Side-chain changes in a minibinder against an archaeal dCTP deaminase

The target is an archaeal dCTP deaminase, an enzyme of nucleotide metabolism. The sequence used, which may be one domain of it, is: MLSDSTILELIKNGKLVIENFIEDNITPNGYDVRVDEIFVEGLNNTFNIGSKKFFIVSTVEYFKFPEDIAGQIWLRTTWARKGIITGAGLIDAGFEGKLNIMSFNSSEKDLRIERGERYAQVIFIRLDKKPILPYGKRSGHYFGQSGIIR

The site has two main parts. One is a face of strands, where hydrophobic F39, F54, I56, M102 and F104 lie alongside polar N100, K52 and K53, with E41 on an adjoining loop. The other is the C-terminal stretch, with helical R138, S139, Y142 and F143 followed by I148 and I149.

The binder is a helical protein of 91 residues, and it starts as: HKPTKKEKTKEAFMELISLMLRIMSVGFLLQEAGGKDPKLIKELIKLAKEFMAVAKSNKEAMKNFADFAAKDMSDEQIDMLVSILEKYYNQ

This is the structural model for those sequences.
């Protein structure tokens, strides 16, 4: 798990790219990503999340990970205490894009999340060796296997 | 003005995302109700058919959805979606 000094060095050297980066969001061992868009049942940019609804948080930050660094997404305690649960936490090494964080409001209350709020901490993990398989080669496994689409 | 092919594909992709979110939310409520609520079952059948209709009508949008799922959904979330689609699409 990389410290703030290593993360900042990688950003300075261009090995880790974070577009819309805010240095104040660096933590001792990660970076706090911010809410850009929320998708709830086909509504873009809605920030009201109904009780017992799945939703997606898209981040302000656009990442380009080097091929030897992976990441993990950890929901901030602020949102976990309100009953938000996230499902997928792994960021593959070599990932490029905004983060789309699958989320669920497990509470009995409607929740409001504002654009620009810190949502989750990304931690960075150096791989022991550069992987043999390039990022992005697995999408057909899930839907081809099920027979739903081809 | 009329939508371009690229605009139609983006619209269909967003509809697949919306349908996925609705299916998972209603699926959760059905599980909470013990799997037997007829209104929730009827809604899942409707949503599953709508998802498959959009997926068949725009193959590029479905490819983009599959890429999204591989990138941004957990195996458990994908299994939930696929299980619901398989169970209710042909009802």
């Amino acid at each position: 798990m990389l410290s703030d000094s290593t993360i900042l060095e990688l950003i300075k050297n261009g090995k880790l790219v974070i577009e819309n980066f805010i240095e104040d969001n660096i933590t001792p061992n990660g970076y706090d990503v911010r809410v850009d868009e929320i998708f709830v049942e086909g509504l873009n940019n809605t920030f009201n999340i109904g009780s017992k609804k799945f939703f997606i948080v898209s981040t302000v930050e656009y990442f380009k990970f080097p091929e030897d660094i992976a990441g993990q997404i950890w929901l901030r305690t602020t949102w976990a205490r309100k009953g938000i649960i996230t499902g997928a936490g792994l960021i593959d090494a070599g990932f490029e894009g905004k983060l789309n964080i699958m989320s669920f409001n497990s509470s009995e209350k409607d929740l409001r999340i504002e654009r620009g709020e810190r949502y989750a901490q990304v931690i960075f993990i150096r791989l022991d060796k550069k992987p043999i398989l390039p990022y992005g080669k697995r999408s057909g496994h899930y839907f081809g296997q099920s027979g739903i689409i081809r | 003005h009329k939508p371009t092919k690229k605009e139609k594909t983006k619209e269909a992709f967003m509809e697949l995302i919306s349908l996925m979110l609705r299916i998972m939310s209603v699926g959760f409520l059905l599980q909470e109700a013990g799997g037997k609520d007829p209104k929730l079952i009827k809604e899942l059948i409707k949503l599953a058919k709508e998802f498959m209709a959009v997926a068949k009508s725009n193959k590029e949008a479905m490819k983009n959805f599959a890429d999204f799922a591989a990138k941004d959904m957990s195996d458990e979330q994908i299994d939930m979606l696929v299980s619901i689609l398989e169970k209710y699409y042909n009802q």

All structures and outcomes here come from computation, not from an assay. Each trial changes the current lead, initially this starting design, and is compared with it.

Trial 1 makes Q77S in binder helix 4, where the glutamine rests against target M102. The change is strongly disfavored by the calculation. Serine keeps no lasting contact with the target, probably because it is too short to reach the strands, and the binder's contacts from F28 to target K52 and from A70 to target Y142 also go.

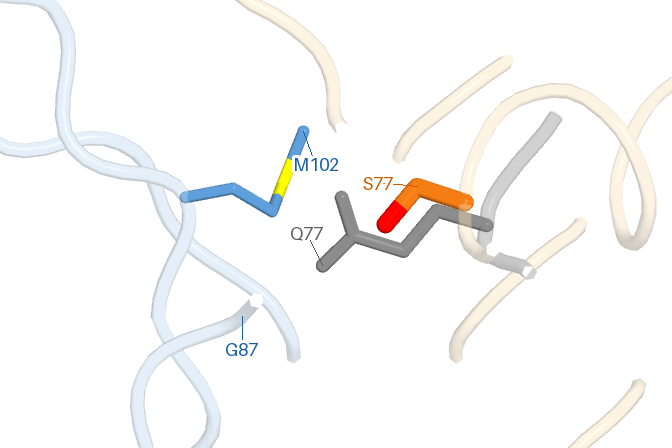
Q77S near target G87 and M102, with the old side chain gray, the new one orange and target residues blue. Only one of the repeated predictions is pictured each time, with dashes for its possible hydrogen bonds; a bond that most other predictions lack is treated as absent in the text.

Trial 2 makes A70S in helix 3, at an alanine touching target S139 and Y142. The variant scores about level with the current lead and is not kept. Serine retains S139 but not Y142, binder D67 loses S139, and binder M24 gains target M102. These shifts may roughly cancel.

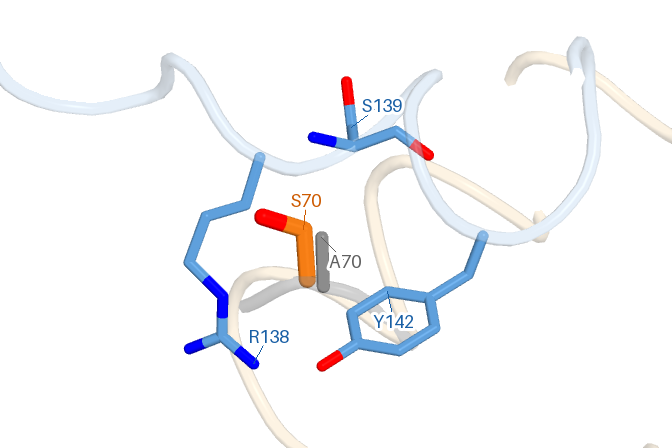
A70S beside target R138, S139 and Y142.

Trial 3 pairs R22H in helix 1 with F68Y in helix 3. The arginine lies against target E41, and the phenylalanine against I56 and N100. The pair is predicted to be very damaging. Histidine still meets E41, while tyrosine keeps N100 but loses I56. A weaker positive charge beside the glutamate or a poorly accommodated hydroxyl could each be responsible.

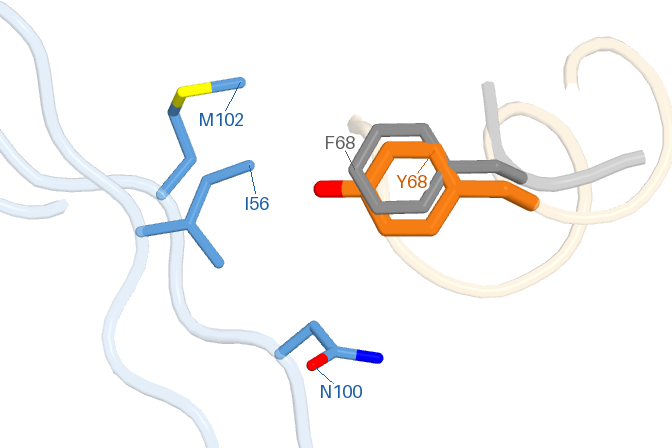
F68Y with target I56, N100 and M102.

Trial 4 makes L85E in helix 4, replacing a leucine that contacts target I148. It scores far below the current lead, and the binder can no longer be placed reliably on the target. The likely cost is putting a charge against a hydrocarbon side chain, which cannot replace the water that a carboxylate gives up.

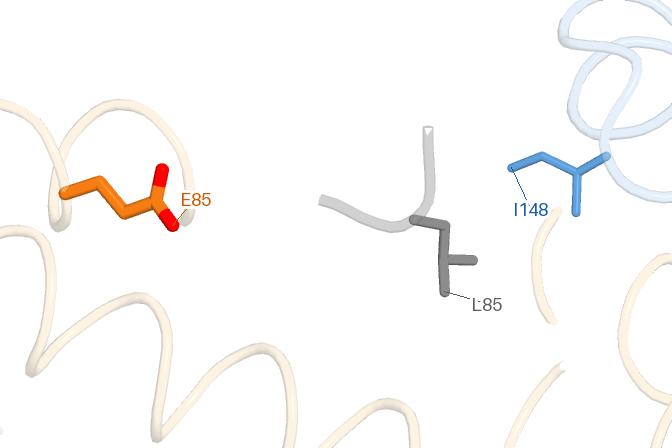
L85E laid onto the earlier design's pose, next to target I148.

Trial 5 combines M24R in helix 1 with F65Y in helix 3, where the old residues touch target F54 and F143 respectively. The calculation heavily disfavors the pair and yields no dependable complex. Both changes bring polar groups into hydrophobic contacts, so either or both may be at fault.

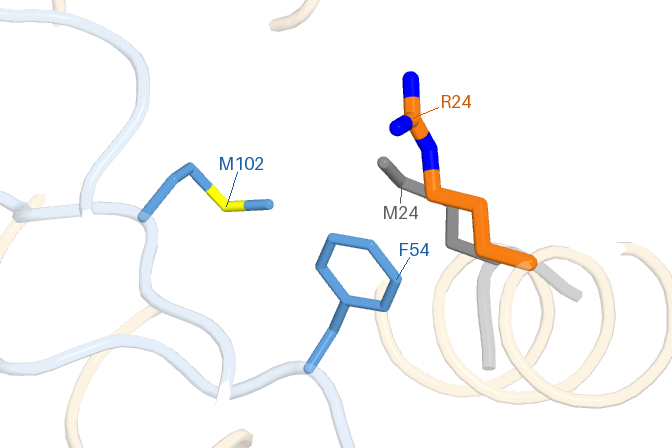
M24R laid onto the earlier design's pose, with target F54 and M102.

Trial 6 makes D72H at the end of helix 3, where the aspartate hydrogen bonds to target N100. The change is predicted to be advantageous, and the variant becomes the current lead. Histidine preserves that bond and also lies against target F95. Nearby, binder K71 reaches target Y135 and binder D75 forms a salt bridge with target R138. The ring plausibly suits this spot because it offers both a polar nitrogen for the amide and a flat surface for the phenylalanine.

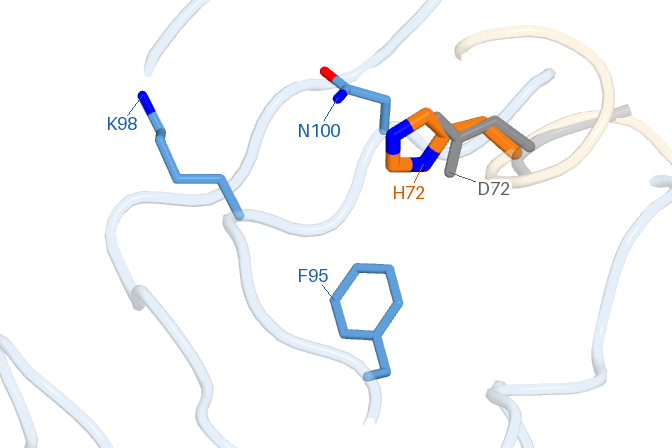
D72H among target F95, K98 and N100.

Trial 7 makes I17Y in helix 1, at an isoleucine that only grazes target I56. The variant scores far below the current lead, and its placement is uncertain. A slight contact need not mean spare room: tyrosine may crowd the interface or disturb the binder's own helices.

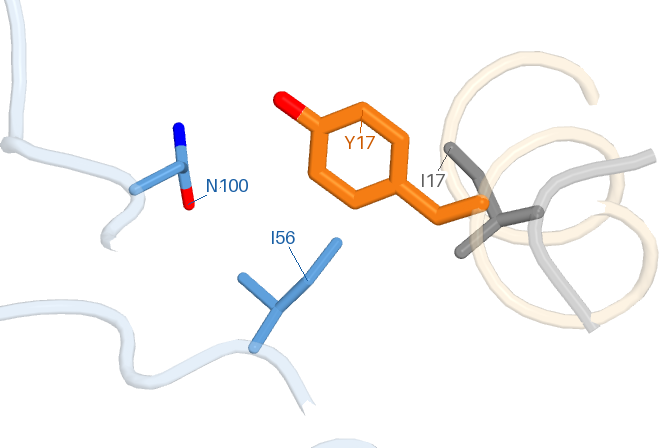
I17Y near target I56 and N100.

Trial 8 makes S25F in helix 1. The serine sits against target K53 and hydrogen bonds to the backbone of F54. The change is predicted to be highly damaging, and no trustworthy binding arrangement emerges. Phenylalanine has no side-chain group for such a bond and is probably too bulky so close to the strand.

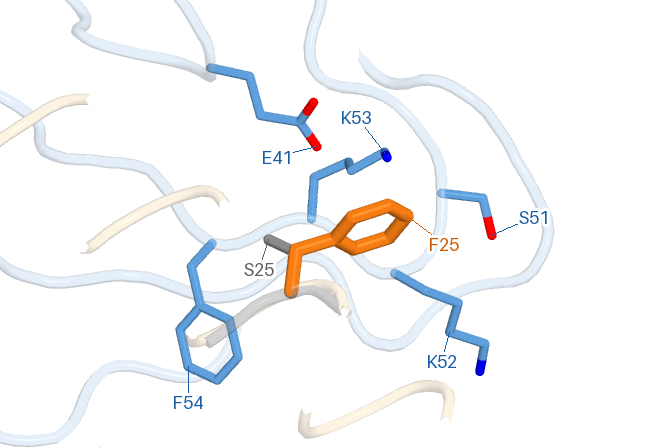
S25F laid onto the earlier design's pose, with target E41, S51, K52, K53 and F54.

Trial 9 makes F68L, at the helix 3 ring that contacts target I56 and N100. The calculation strongly disfavors it. Leucine finds no stable partner, binder K71 and H72 lose their hydrogen bonds to target E96 and N100, and binder M73 leaves target M102. Hydrophobic character alone seems insufficient, and the ring's shape may help to seat its neighbors.

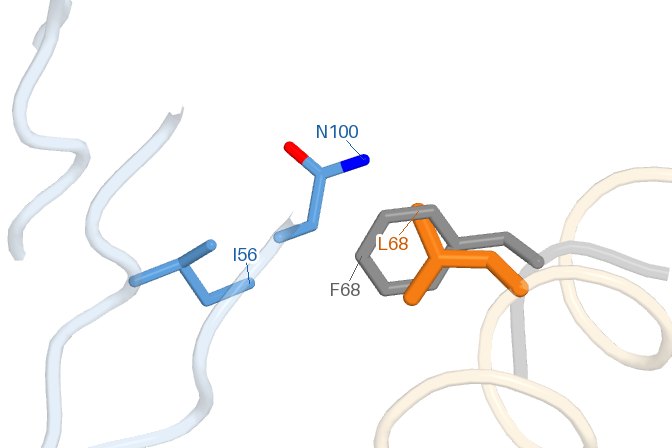
F68L with target I56 and N100.

Trial 10 makes S25N, at the serine that meets target K53 and the F54 backbone. It is predicted to be tolerated, with no clear gain, so serine stays. Asparagine keeps both interactions and adds a hydrogen bond to target E41. A compact polar residue appears to fit, though the extra bond may do little more than replace one with water.

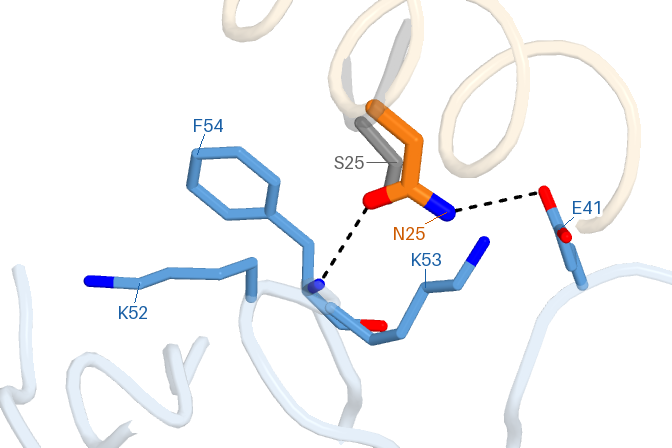
S25N among target E41, K52, K53 and F54.

Trial 11 makes D67S in helix 3, where the aspartate hydrogen bonds to target S139. The variant scores below the current lead. Serine only brushes S139, presumably because it is too short to keep the bond.

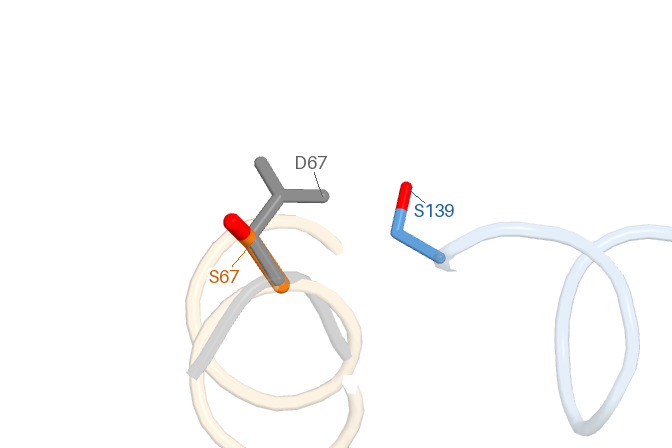
D67S opposite target S139.

Trial 12 joins R22E, at the arginine beside target E41, with F68M, at the ring on I56 and N100. Together they score far below the current lead. Glutamate puts a negative charge close to E41, methionine makes no persistent target contact, and binder K71 and M73 again lose target E96 and M102. Charge repulsion and loss of the ring are both plausible causes, and this trial cannot separate them.

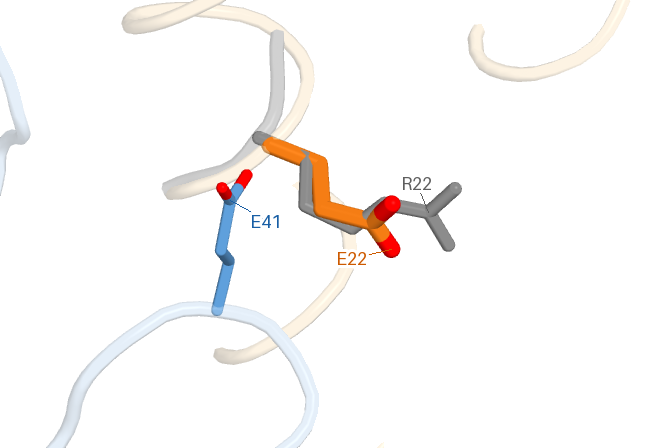
R22E beside target E41.

Trial 13 makes M73F, in the loop between helices 3 and 4, together with Q77Y. Both old residues touch target M102. The pair is favored by the calculation and joins D72H in the current lead. Both rings keep M102. Binder F73 adds target I56, which binder F68 gives up, while binder Y77 reaches target F54 and G87 and hydrogen bonds to the G87 backbone. Fuller coverage of the hydrophobic strands probably explains the gain, but neither change can be credited alone.

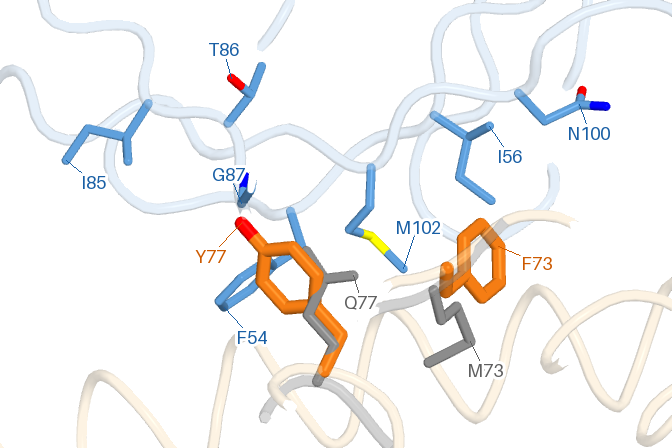
M73F and Q77Y with target F54, I56, I85, T86, G87, N100 and M102.

Trial 14 combines S18D in helix 1 with A48V in helix 2. In the current lead the serine hydrogen bonds to the backbone of target E41, while the alanine has no regular target contact. The pair is predicted to be very damaging and leaves the binder's position unresolved. Aspartate may be repelled by E41, or valine may strain the binder's fold.

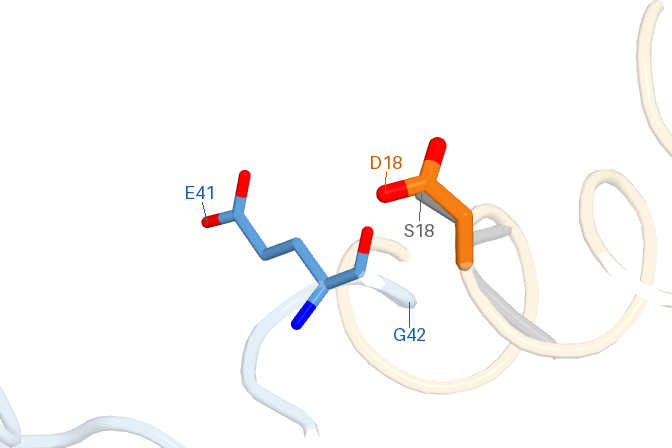
S18D laid onto the earlier design's pose, by target E41 and G42.

Trial 15 makes I17W in helix 1 and A69T in helix 3, at residues in only glancing contact with target I56 and F143 respectively. The calculation strongly disfavors the pair, with no reliable complex to inspect. Both side chains grow, so crowding is a reasonable guess. That would agree with I17Y, although threonine may contribute.

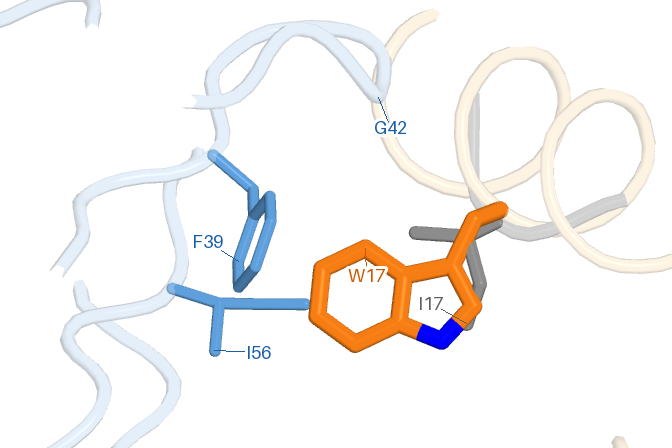
I17W laid onto the earlier design's pose, with target F39, G42 and I56.

Trial 16 pairs S25N with F28W in helix 1. The serine meets target K53 and the F54 backbone, and the phenylalanine touches F104. The variant scores about the same as the current lead and is not adopted. Asparagine again bonds to E41, and tryptophan spreads over K52, F54 and F104. Binder M14 and S18 gain target L43, while binder L21 and M52 lose target F55 and I149. The contacts do not explain why the broader coverage brings no benefit.

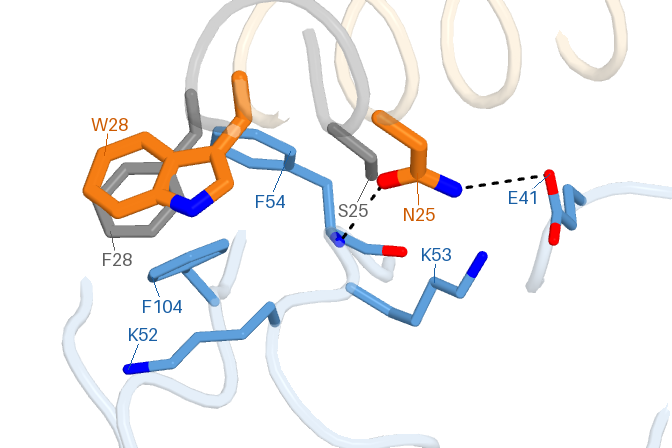
S25N and F28W with target E41, K52, K53, F54 and F104.

The best design overall is that of trial 13, carrying D72H, M73F and Q77Y. It scores far above the start, and its interface is predicted with confidence. Its sequence is: HKPTKKEKTKEAFMELISLMLRIMSVGFLLQEAGGKDPKLIKELIKLAKEFMAVAKSNKEAMKNFADFAAKHFSDEYIDMLVSILEKYYNQ

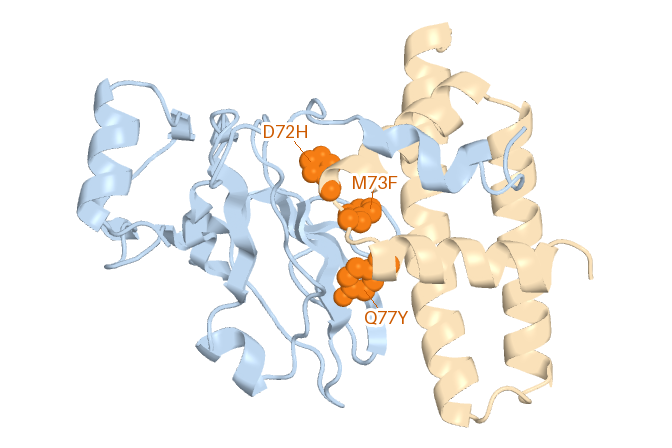
The whole final complex, with the target pale blue, the binder pale orange and the side chains changed by D72H, M73F and Q77Y as orange spheres.

The predictions favor a binder that covers both parts of the site with hydrophobic side chains. Binder M20, L21, M24 and F28 lie on the strands, joined by the aromatic pair F73 and Y77 around target M102. Binder M62, F65, I78 and V82 surround target F143, although most of these are untested. Position 68 does best as phenylalanine among the residues tried, and position 72 benefits from a ring that can hydrogen bond to target N100 while touching F95. Position 25 suits a small polar residue, serine or asparagine, that can bond to the target backbone.

The predictions argue against shortening binder positions 67 or 77 to serine, placing a large ring at 17 or 25, and putting an acid at 85. Less certainly, since these changes come only in pairs, they also disfavor arginine at 24 and acids at 18 or 22, near target E41. An added contact is not enough in itself: the favored changes keep what the old side chain touched and extend it onto neighboring hydrophobic surface.